Target, a bacterial plasmid stabilization protein: MVEIIYKPSFIDKYNGLEKDLQAEVLEKIELFKNPRNHRHLKVHKLHGRLRGRYSFSINYKYRIVFSYISKNQVRLLSIGDHDVYK

Starting nanobody, numbered sequentially along the chain: QVQLQESGGGLVQAGGSLRLSCAASGSDFSNYLWTWYRQAPGKQREWVATMFPSGRKNYASSVEGRFTLSRDNAKNTVYLQMNSLKPEDTAVYYCNLFNIIGSYWGQGTQVTVSS

Predicted starting complex, target first:
């Protein structure tokens, strides 16, 4: 199981989301804790400005950006649509 | 602060049924994960079932088909209907509410299944 650390900025972003999106975020984070779901969540490495970071899908529009602290520990950094890559 | 009241535990014969309740107050709980855990004497706490904000439900394999989650949003209450109870279901059952900001626990309710 993957341990999750939440940056304060991630928590602030989450609190600003509409209620239905908040619910999707919680569901996908819970799935993400089990590495067997990572392919389904489309976990992948990012390039360019976000080099060294990763993302996984919330829904067709939104993703979470994260980084590994260790093999089994991640820090969630941001939530956004395609602009999250800026 | 969220306050949780668990109820519905008791003594029941094997094959019987109980309905546990987890009633919450103090906030809007539509965006929380509602999870039941149980702990038998001398054992580690075991995950039983989770109700997601969407209404999706996940169950441990040991209880799937016998236990059912439901929710009454007007009462801010989640229920665990436990059917076909077995002696191995004997434990203290705990309710947990979680969103990424907070985690809240009830005091637990004892379920005892006699053979």
């Amino acid at each position: 199981m993957v341990e999750i650390i939440y940056k304060p900025s991630f928590i602030d972003k989450y609190n600003g989301l509409e209620k239905d999106l908040q619910a999707e975020v919680l569901e996908k984070i819970e799935l993400f804790k089990n590495p067997r779901n990572h392919r389904h969540l489309k976990v992948h490495k990012l390039h360019g400005r976000l080099r060294g970071r990763y993302s996984f899908s919330i829904n067709y529009k939104y993703r979470i950006v994260f980084s590994y602290i260790s093999k089994n520990q991640v820090r969630l950094l941001s939530i956004g649509d395609h602009d999250v890559y800026k | 602060q969220v306050q949780l009241q668990e109820s519905g535990g008791g003594l029941v014969q094997a094959g019987g049924s109980l309905r546990l309740s987890c009633a919450a107050s103090g906030s809007d709980f539509s965006n929380y994960l509602w999870t039941w855990y149980r702990q038998a004497p001398g054992k580690q706490r075991e995950w039983v079932a989770t109700m997601f904000p969407s209404g999706r439900k996940n169950y441990a394999s040991s209880v799937e088909g016998r236990f059912t989650l439901s929710r009454d949003n007007a009462k801010n209450t989640v229920y665990l209907q436990m059917n076909s109870l077995k002696p191995e279901d004997t434990a203290v059952y705990y309710c947990n509410l979680f969103n990424i900001i907070g985690s809240y626990w009830g005091q637990g309710t004892q379920v005892t299944v006699s053979s």

All structures and outcomes described here come from computation, and none is an experimental measurement.

## Mutant 1: F52K

F52K replaces an aromatic ring in the binder's CDR2 with a flexible, positively charged side chain. The starting design has no reliable docked position, so the contacts of F52 are unknown. The substitution leaves predicted binding essentially unchanged. The mutant cannot be placed reliably either, and the starting design remains the incumbent, the best design so far.

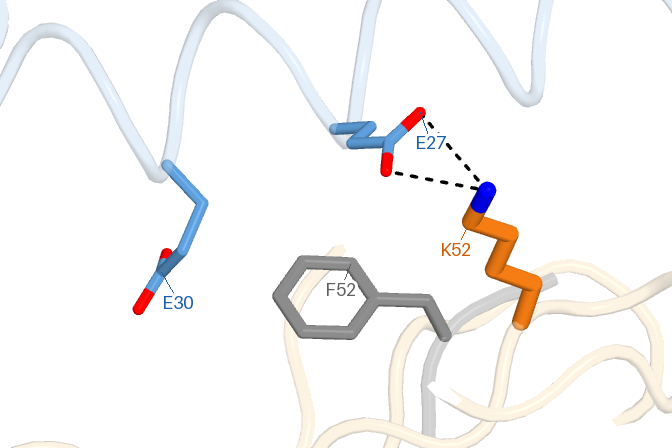
F52K is shown with target E27 and E30, with the old side chain in gray, the new one in orange and target residues in blue. In every panel, a dashed line is a polar contact in that particular model; only those that persist from model to model count as bonds in the text.

## Mutant 2: D28L

D28L exchanges an acidic CDR1 residue, whose contacts are also unknown, for a hydrophobic one. The mutant behaves in the model as a binder equivalent to the incumbent and is not kept. The leucine makes no consistent contact with the target, which may explain its lack of effect.

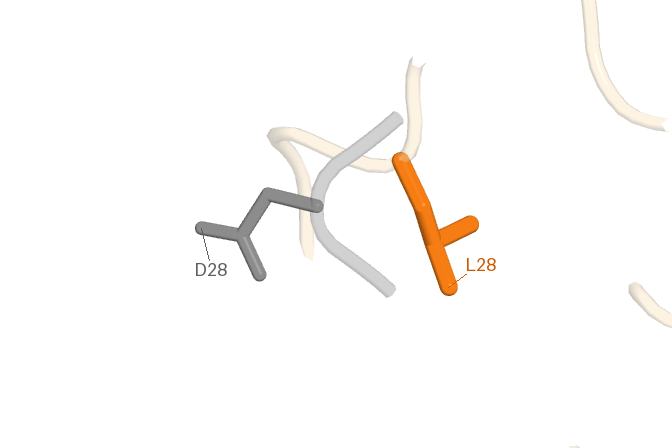
D28L is shown with the old binder laid onto the new pose and no target residue near enough to draw.

## Mutant 3: R56K

Consider R56K, which preserves the positive charge at a CDR2 position with no assignable contacts. Predicted affinity is neither raised nor lowered appreciably. The binding mode stays unresolved, so contacts offer no explanation, and arginine is retained.

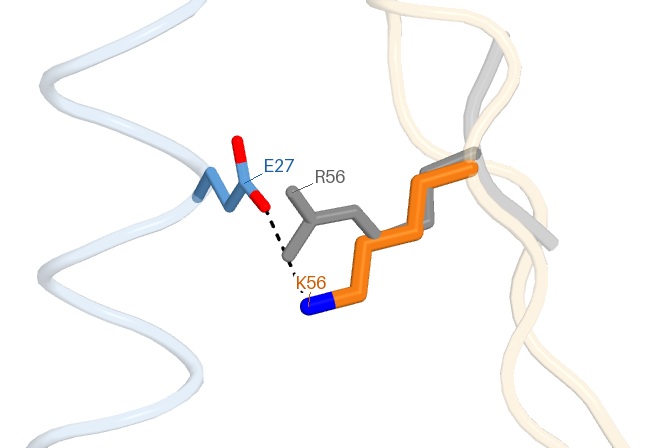
R56K is shown with target E27.

## Mutant 4: F98R

F98R puts a long, basic side chain in CDR3, replacing a phenylalanine with no established partners. With it in place, the binder is predicted to outbind the incumbent by a wide margin. The complex now has a defined pose, in which R98 forms a salt bridge with E30 on a target helix. This pairing probably anchors the binder despite the like charge of nearby target K33. F98R is carried forward.

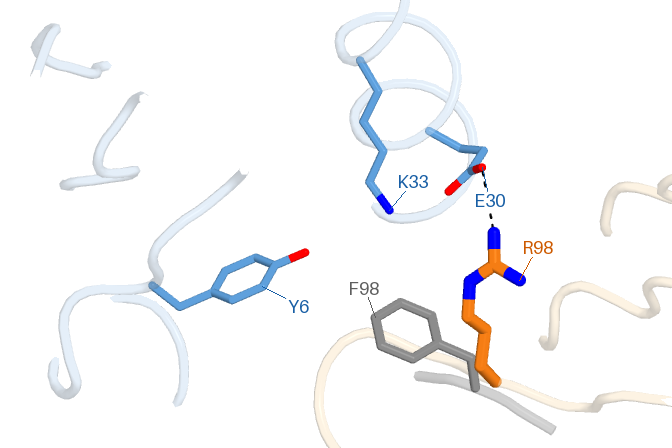
F98R is shown with target Y6, E30 and K33.

## Mutant 5: I100L

I100L changes a CDR3 residue that rests against target Y6, F10, I11 and Y14. The substitution strengthens predicted binding. Leucine gives up target F10 but reaches L26 and I29, while binder P53 and I101 gain contacts with target E27 and N15, respectively. Moving the side-chain branch away from the backbone likely improves the fit to this hydrophobic patch. F98R/I100L becomes the incumbent.

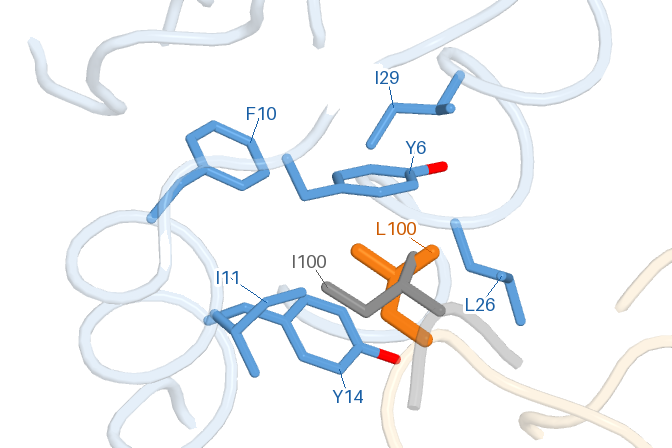
I100L is shown with target Y6, F10, I11, Y14, L26 and I29.

## Mutant 6: R98D

R98D reverses the charge of the residue paired with target E30. The mutant is modelled as a severely compromised binder. Aspartate only grazes target L26, and binder F52, P53 and S54 lose contacts with target L31 or E27, although binder N31 gains a hydrogen bond to target Q22. Losing the salt bridge, perhaps compounded by repulsion from E30, appears to unseat CDR2 as well.

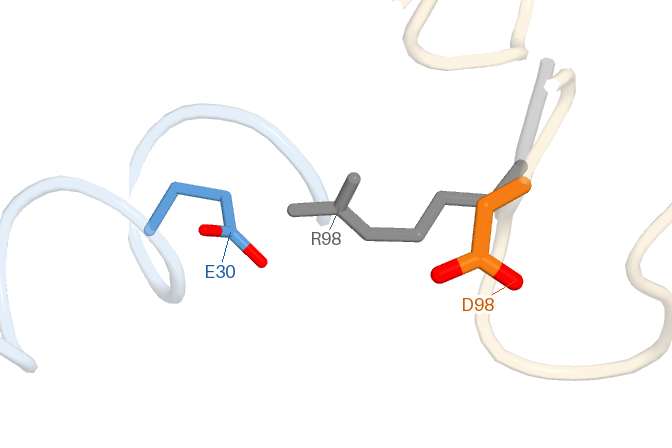
R98D is shown with target E30.

## Mutant 7: F52Y

Consider F52Y, which adds a hydroxyl to a ring now lying against target E27, E30 and L31. Computed affinity is about level with that of the incumbent. Tyrosine keeps the same partners, suggesting that the ring does the work and the hydroxyl is merely tolerated. Phenylalanine stays.

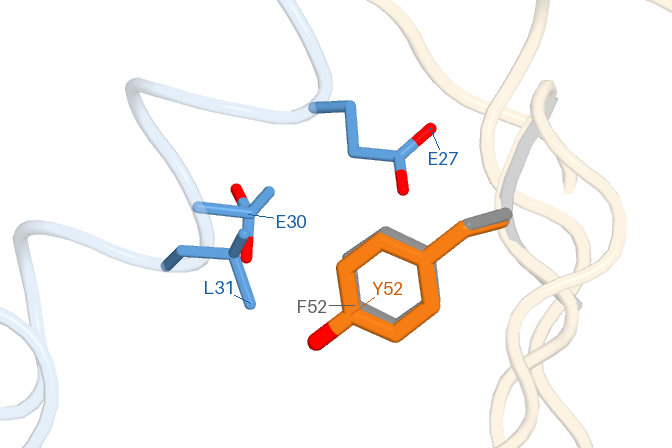
F52Y is shown with target E27, E30 and L31.

## Mutant 8: L100W

L100W enlarges the residue seated among target Y6, I11, Y14, L26 and I29. With tryptophan in place, the binder is expected to fall far short of the incumbent. It no longer docks in a dependable orientation, plausibly because the rigid indole is too bulky for the patch.

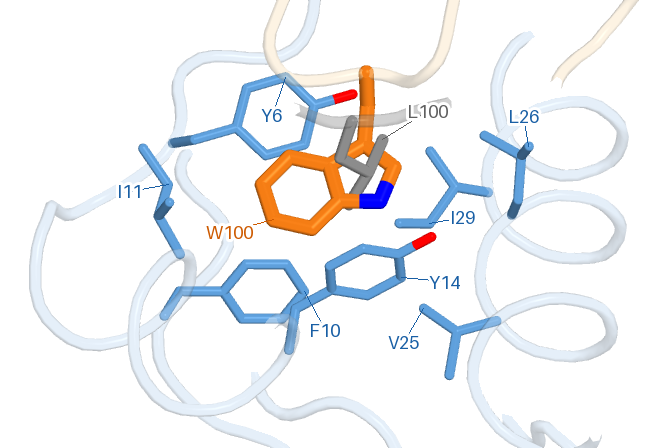
L100W is shown with target residues including Y6, I11, Y14, L26 and I29.

## Mutant 9: R98L

R98L replaces the salt-bridge partner of target E30 with a neutral, hydrophobic residue. It greatly weakens predicted binding. Leucine makes only glancing contact with target L26 and E30, and the CDR2 losses and the new hydrogen bond to target Q22 mirror those of R98D. Removing the arginine thus seems sufficient to disturb the interface, even without charge reversal.

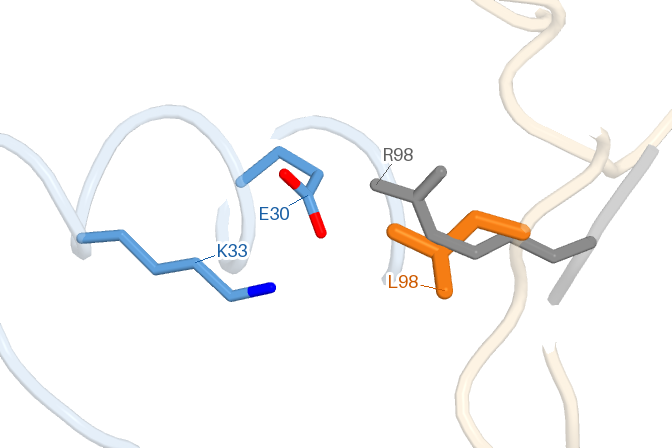
R98L is shown with target E30 and K33.

## Mutant 10: R98K/L100I

R98K/L100I conservatively alters both the partner of target E30 and the leucine in the hydrophobic patch. The mutant behaves computationally as a much poorer binder. Lysine remains near target K33 but forms no salt bridge, isoleucine resumes its earlier contacts, and CDR2 loosens again. Mutant 4 also carried I100 but trailed the incumbent by less, so lysine probably adds to the loss. It may lack the reach and hydrogen-bonding geometry of arginine.

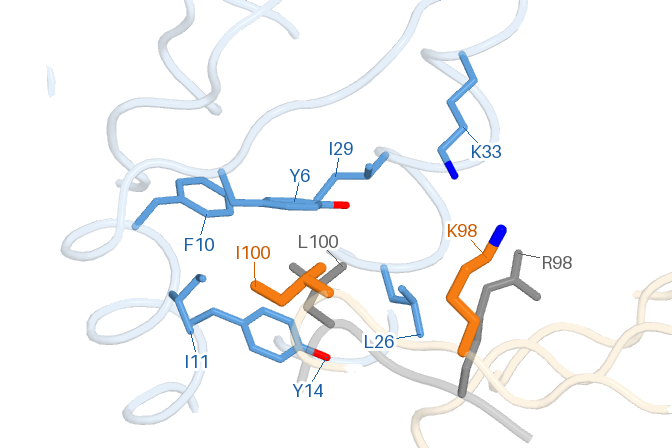
R98K/L100I is shown with target residues including Y6, F10, I11, Y14 and K33.

## Mutant 11: F52V

Consider F52V, which trades the ring spanning target E27, E30 and L31 for a small, branched side chain. Predicted affinity is lowered. Valine touches only target E27, and binder P53 and S54 lose their contacts with that residue. Valine is presumably too short to cover this stretch of helix.

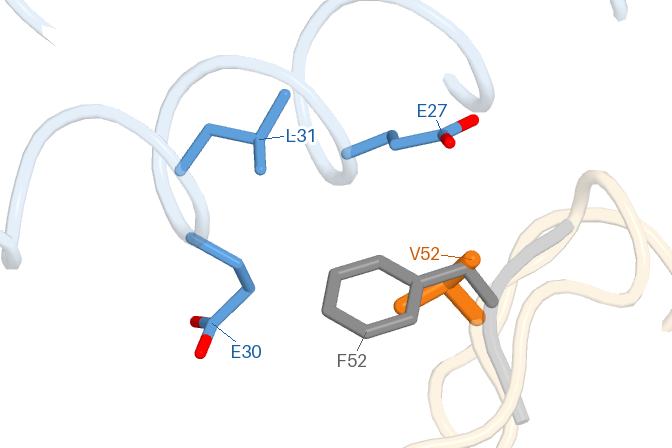
F52V is shown with target E27, E30 and L31.

## Mutant 12: F52K

F52K recurs, now in a background where F52 contacts target E27, E30 and L31. With lysine in place, the modelled binder badly underperforms the incumbent. Lysine retains only E27, and binder R56 loses target L31, while binder N31 gains the bond to target Q22. A positive charge near the glutamates apparently cannot replace ring packing. The same substitution was probably neutral in mutant 1 because there was no settled interface to disrupt.

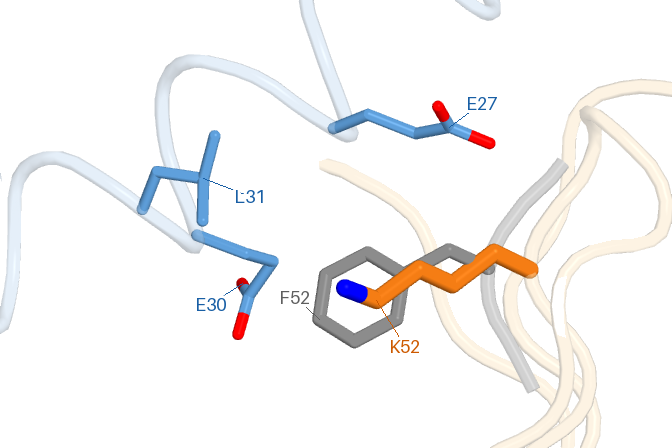
F52K is shown with target E27, E30 and L31.

## Mutant 13: L100H

L100H introduces a polar ring where leucine meets target Y6, I11, Y14, L26 and I29. The substitution sharply weakens computed binding. No reliable pose remains, and a likely cause is that the imidazole suits this nonpolar surface in neither shape nor polarity.

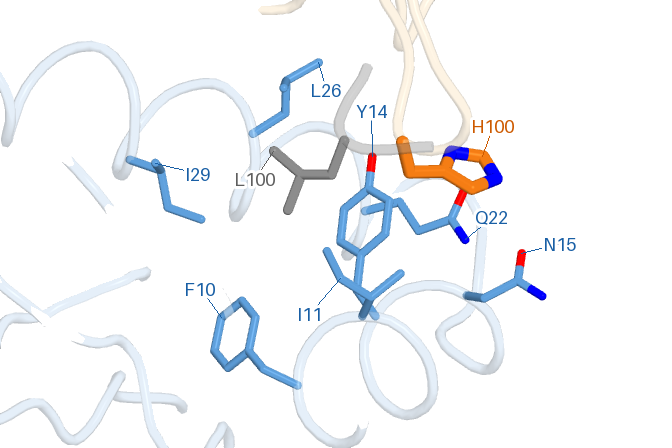
L100H is laid onto the incumbent's pose, with target residues including I11, Y14, L26 and I29.

## Mutant 14: F52W

F52W enlarges the ring that covers target E27, E30 and L31. The mutant is predicted to be a heavily impaired binder. Tryptophan keeps both glutamates, but neither it nor binder R56 reaches target L31. Binder I101 shifts from target N15 to I11, and the bond to target Q22 reappears. The extra bulk may push the binder out of register.

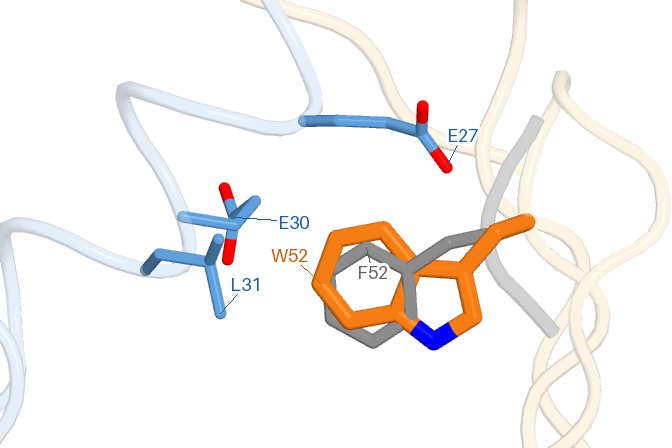
F52W is shown with target E27, E30 and L31.

## Mutant 15: Y32D/L100M

Consider Y32D/L100M, which changes a CDR1 tyrosine brushing target L26 and the leucine in the hydrophobic patch. Expected affinity falls relative to the incumbent. Aspartate still skims target L26, while methionine keeps target Y6, I11 and Y14 but misses L26 and I29. Binder N99 and I101 also lose contacts. Looser CDR3 packing is a plausible cause, but neither substitution is tested alone.

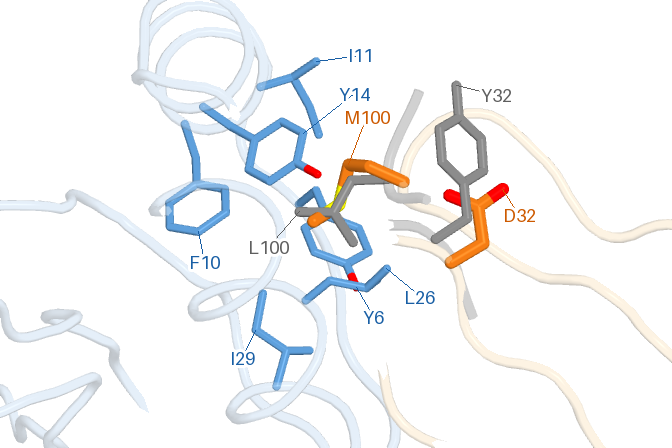
Y32D/L100M is shown with target residues including Y6, I11, Y14, L26 and I29.

## Mutant 16: F52S

F52S removes the ring from target E27, E30 and L31, leaving a small polar group. With serine in place, the binder is predicted to trail the incumbent. Serine hydrogen-bonds to target E27 and binder S54 gains packing there, but binder P53 and N99 lose target E27 and L26, respectively. The new contacts seem to repay only part of the lost packing.

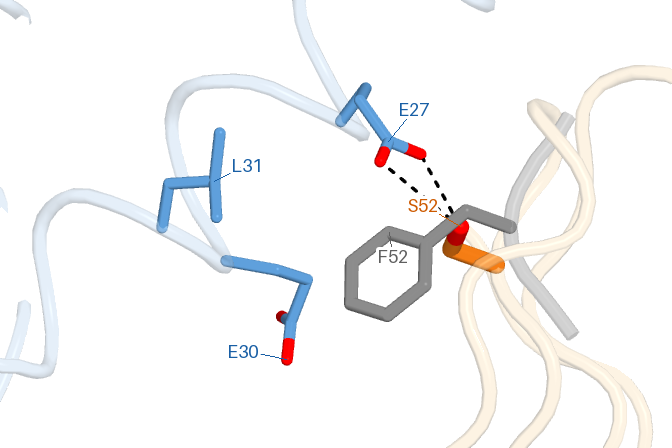
F52S is shown with target E27, E30 and L31.

## Mutant 17: Y32F

Y32F deletes the hydroxyl of a residue in marginal contact with target L26. It leaves modelled binding about the same. Phenylalanine makes the same light contact, suggesting that the hydroxyl contributes little. The incumbent remains F98R/I100L.

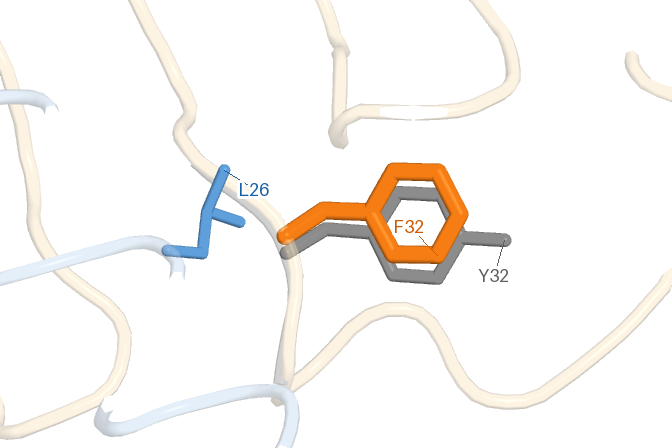
Y32F is shown with target L26.

## Mutant 18: N31L/N99T

N31L/N99T replaces a CDR1 asparagine touching target A23 and a CDR3 asparagine touching target L26. The mutant behaves in the model as an improved binder. The new leucine contacts target K19 as well as A23, while threonine scarcely reaches target L26. Binder I101 gains target Y6 but loses Y14 and N15, and binder L100 loses target L26. Nonpolar packing along the lysine side chain may help, but the contact changes are mixed and neither substitution can be credited alone. Both are carried forward.

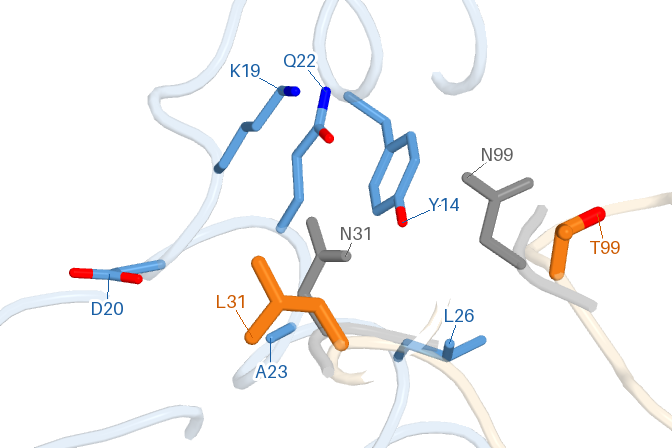
N31L/N99T is shown with target residues including K19, A23 and L26.

## Mutant 19: F52M

Consider F52M, which substitutes a flexible hydrophobic chain for the ring against target E27, E30 and L31. Relative to the incumbent, predicted affinity is lowered. Methionine keeps the glutamates but misses target L31, as does every unfavorable replacement at this position, suggesting that this contact matters. The mutant is not kept.

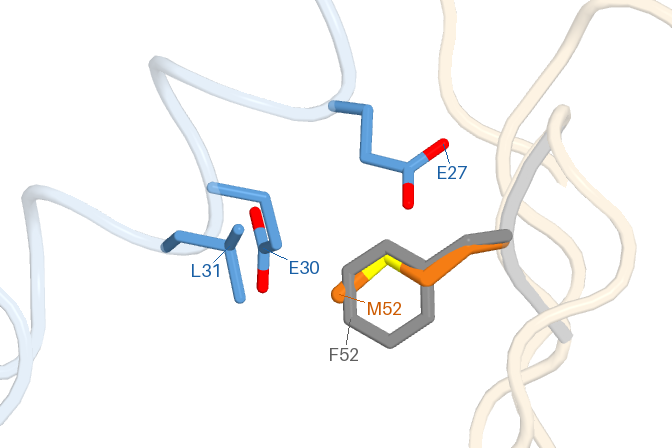
F52M is shown with target E27, E30 and L31.

## Final design and target preferences

The best design overall is N31L/F98R/N99T/I100L, which has a confidently modelled interface and is predicted to bind far better than the starting nanobody.

Final sequence: QVQLQESGGGLVQAGGSLRLSCAASGSDFSLYLWTWYRQAPGKQREWVATMFPSGRKNYASSVEGRFTLSRDNAKNTVYLQMNSLKPEDTAVYYCNLRTLIGSYWGQGTQVTVSS

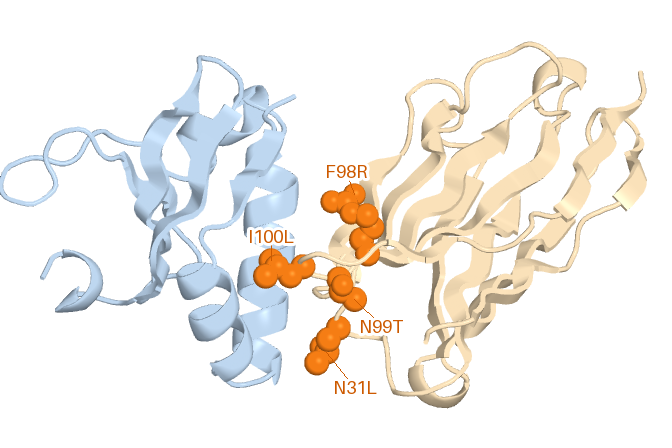
The final complex shows the target in pale blue, the binder in pale orange and the side chains that differ from the start as orange spheres.

On this mostly helical site, the predictions favor an interface carried by binder positions 98, 100 and 52. Position 98 calls for arginine to pair with target E30. Position 100 prefers a medium-sized aliphatic residue, leucine over isoleucine, against target Y6, I11 and Y14. Position 52 suits phenylalanine or tyrosine spanning target E27, E30 and L31, supported by binder P53, S54 and R56. Binder L31 and T99 are favored as a pair, and position 32 accepts tyrosine or phenylalanine.

The predictions argue against aspartate, leucine, phenylalanine and probably lysine at 98, and against tryptophan or histidine at 100. The Y32D/L100M combination is also disfavored, as are small, flexible or oversized side chains at 52 that give up contact with target L31.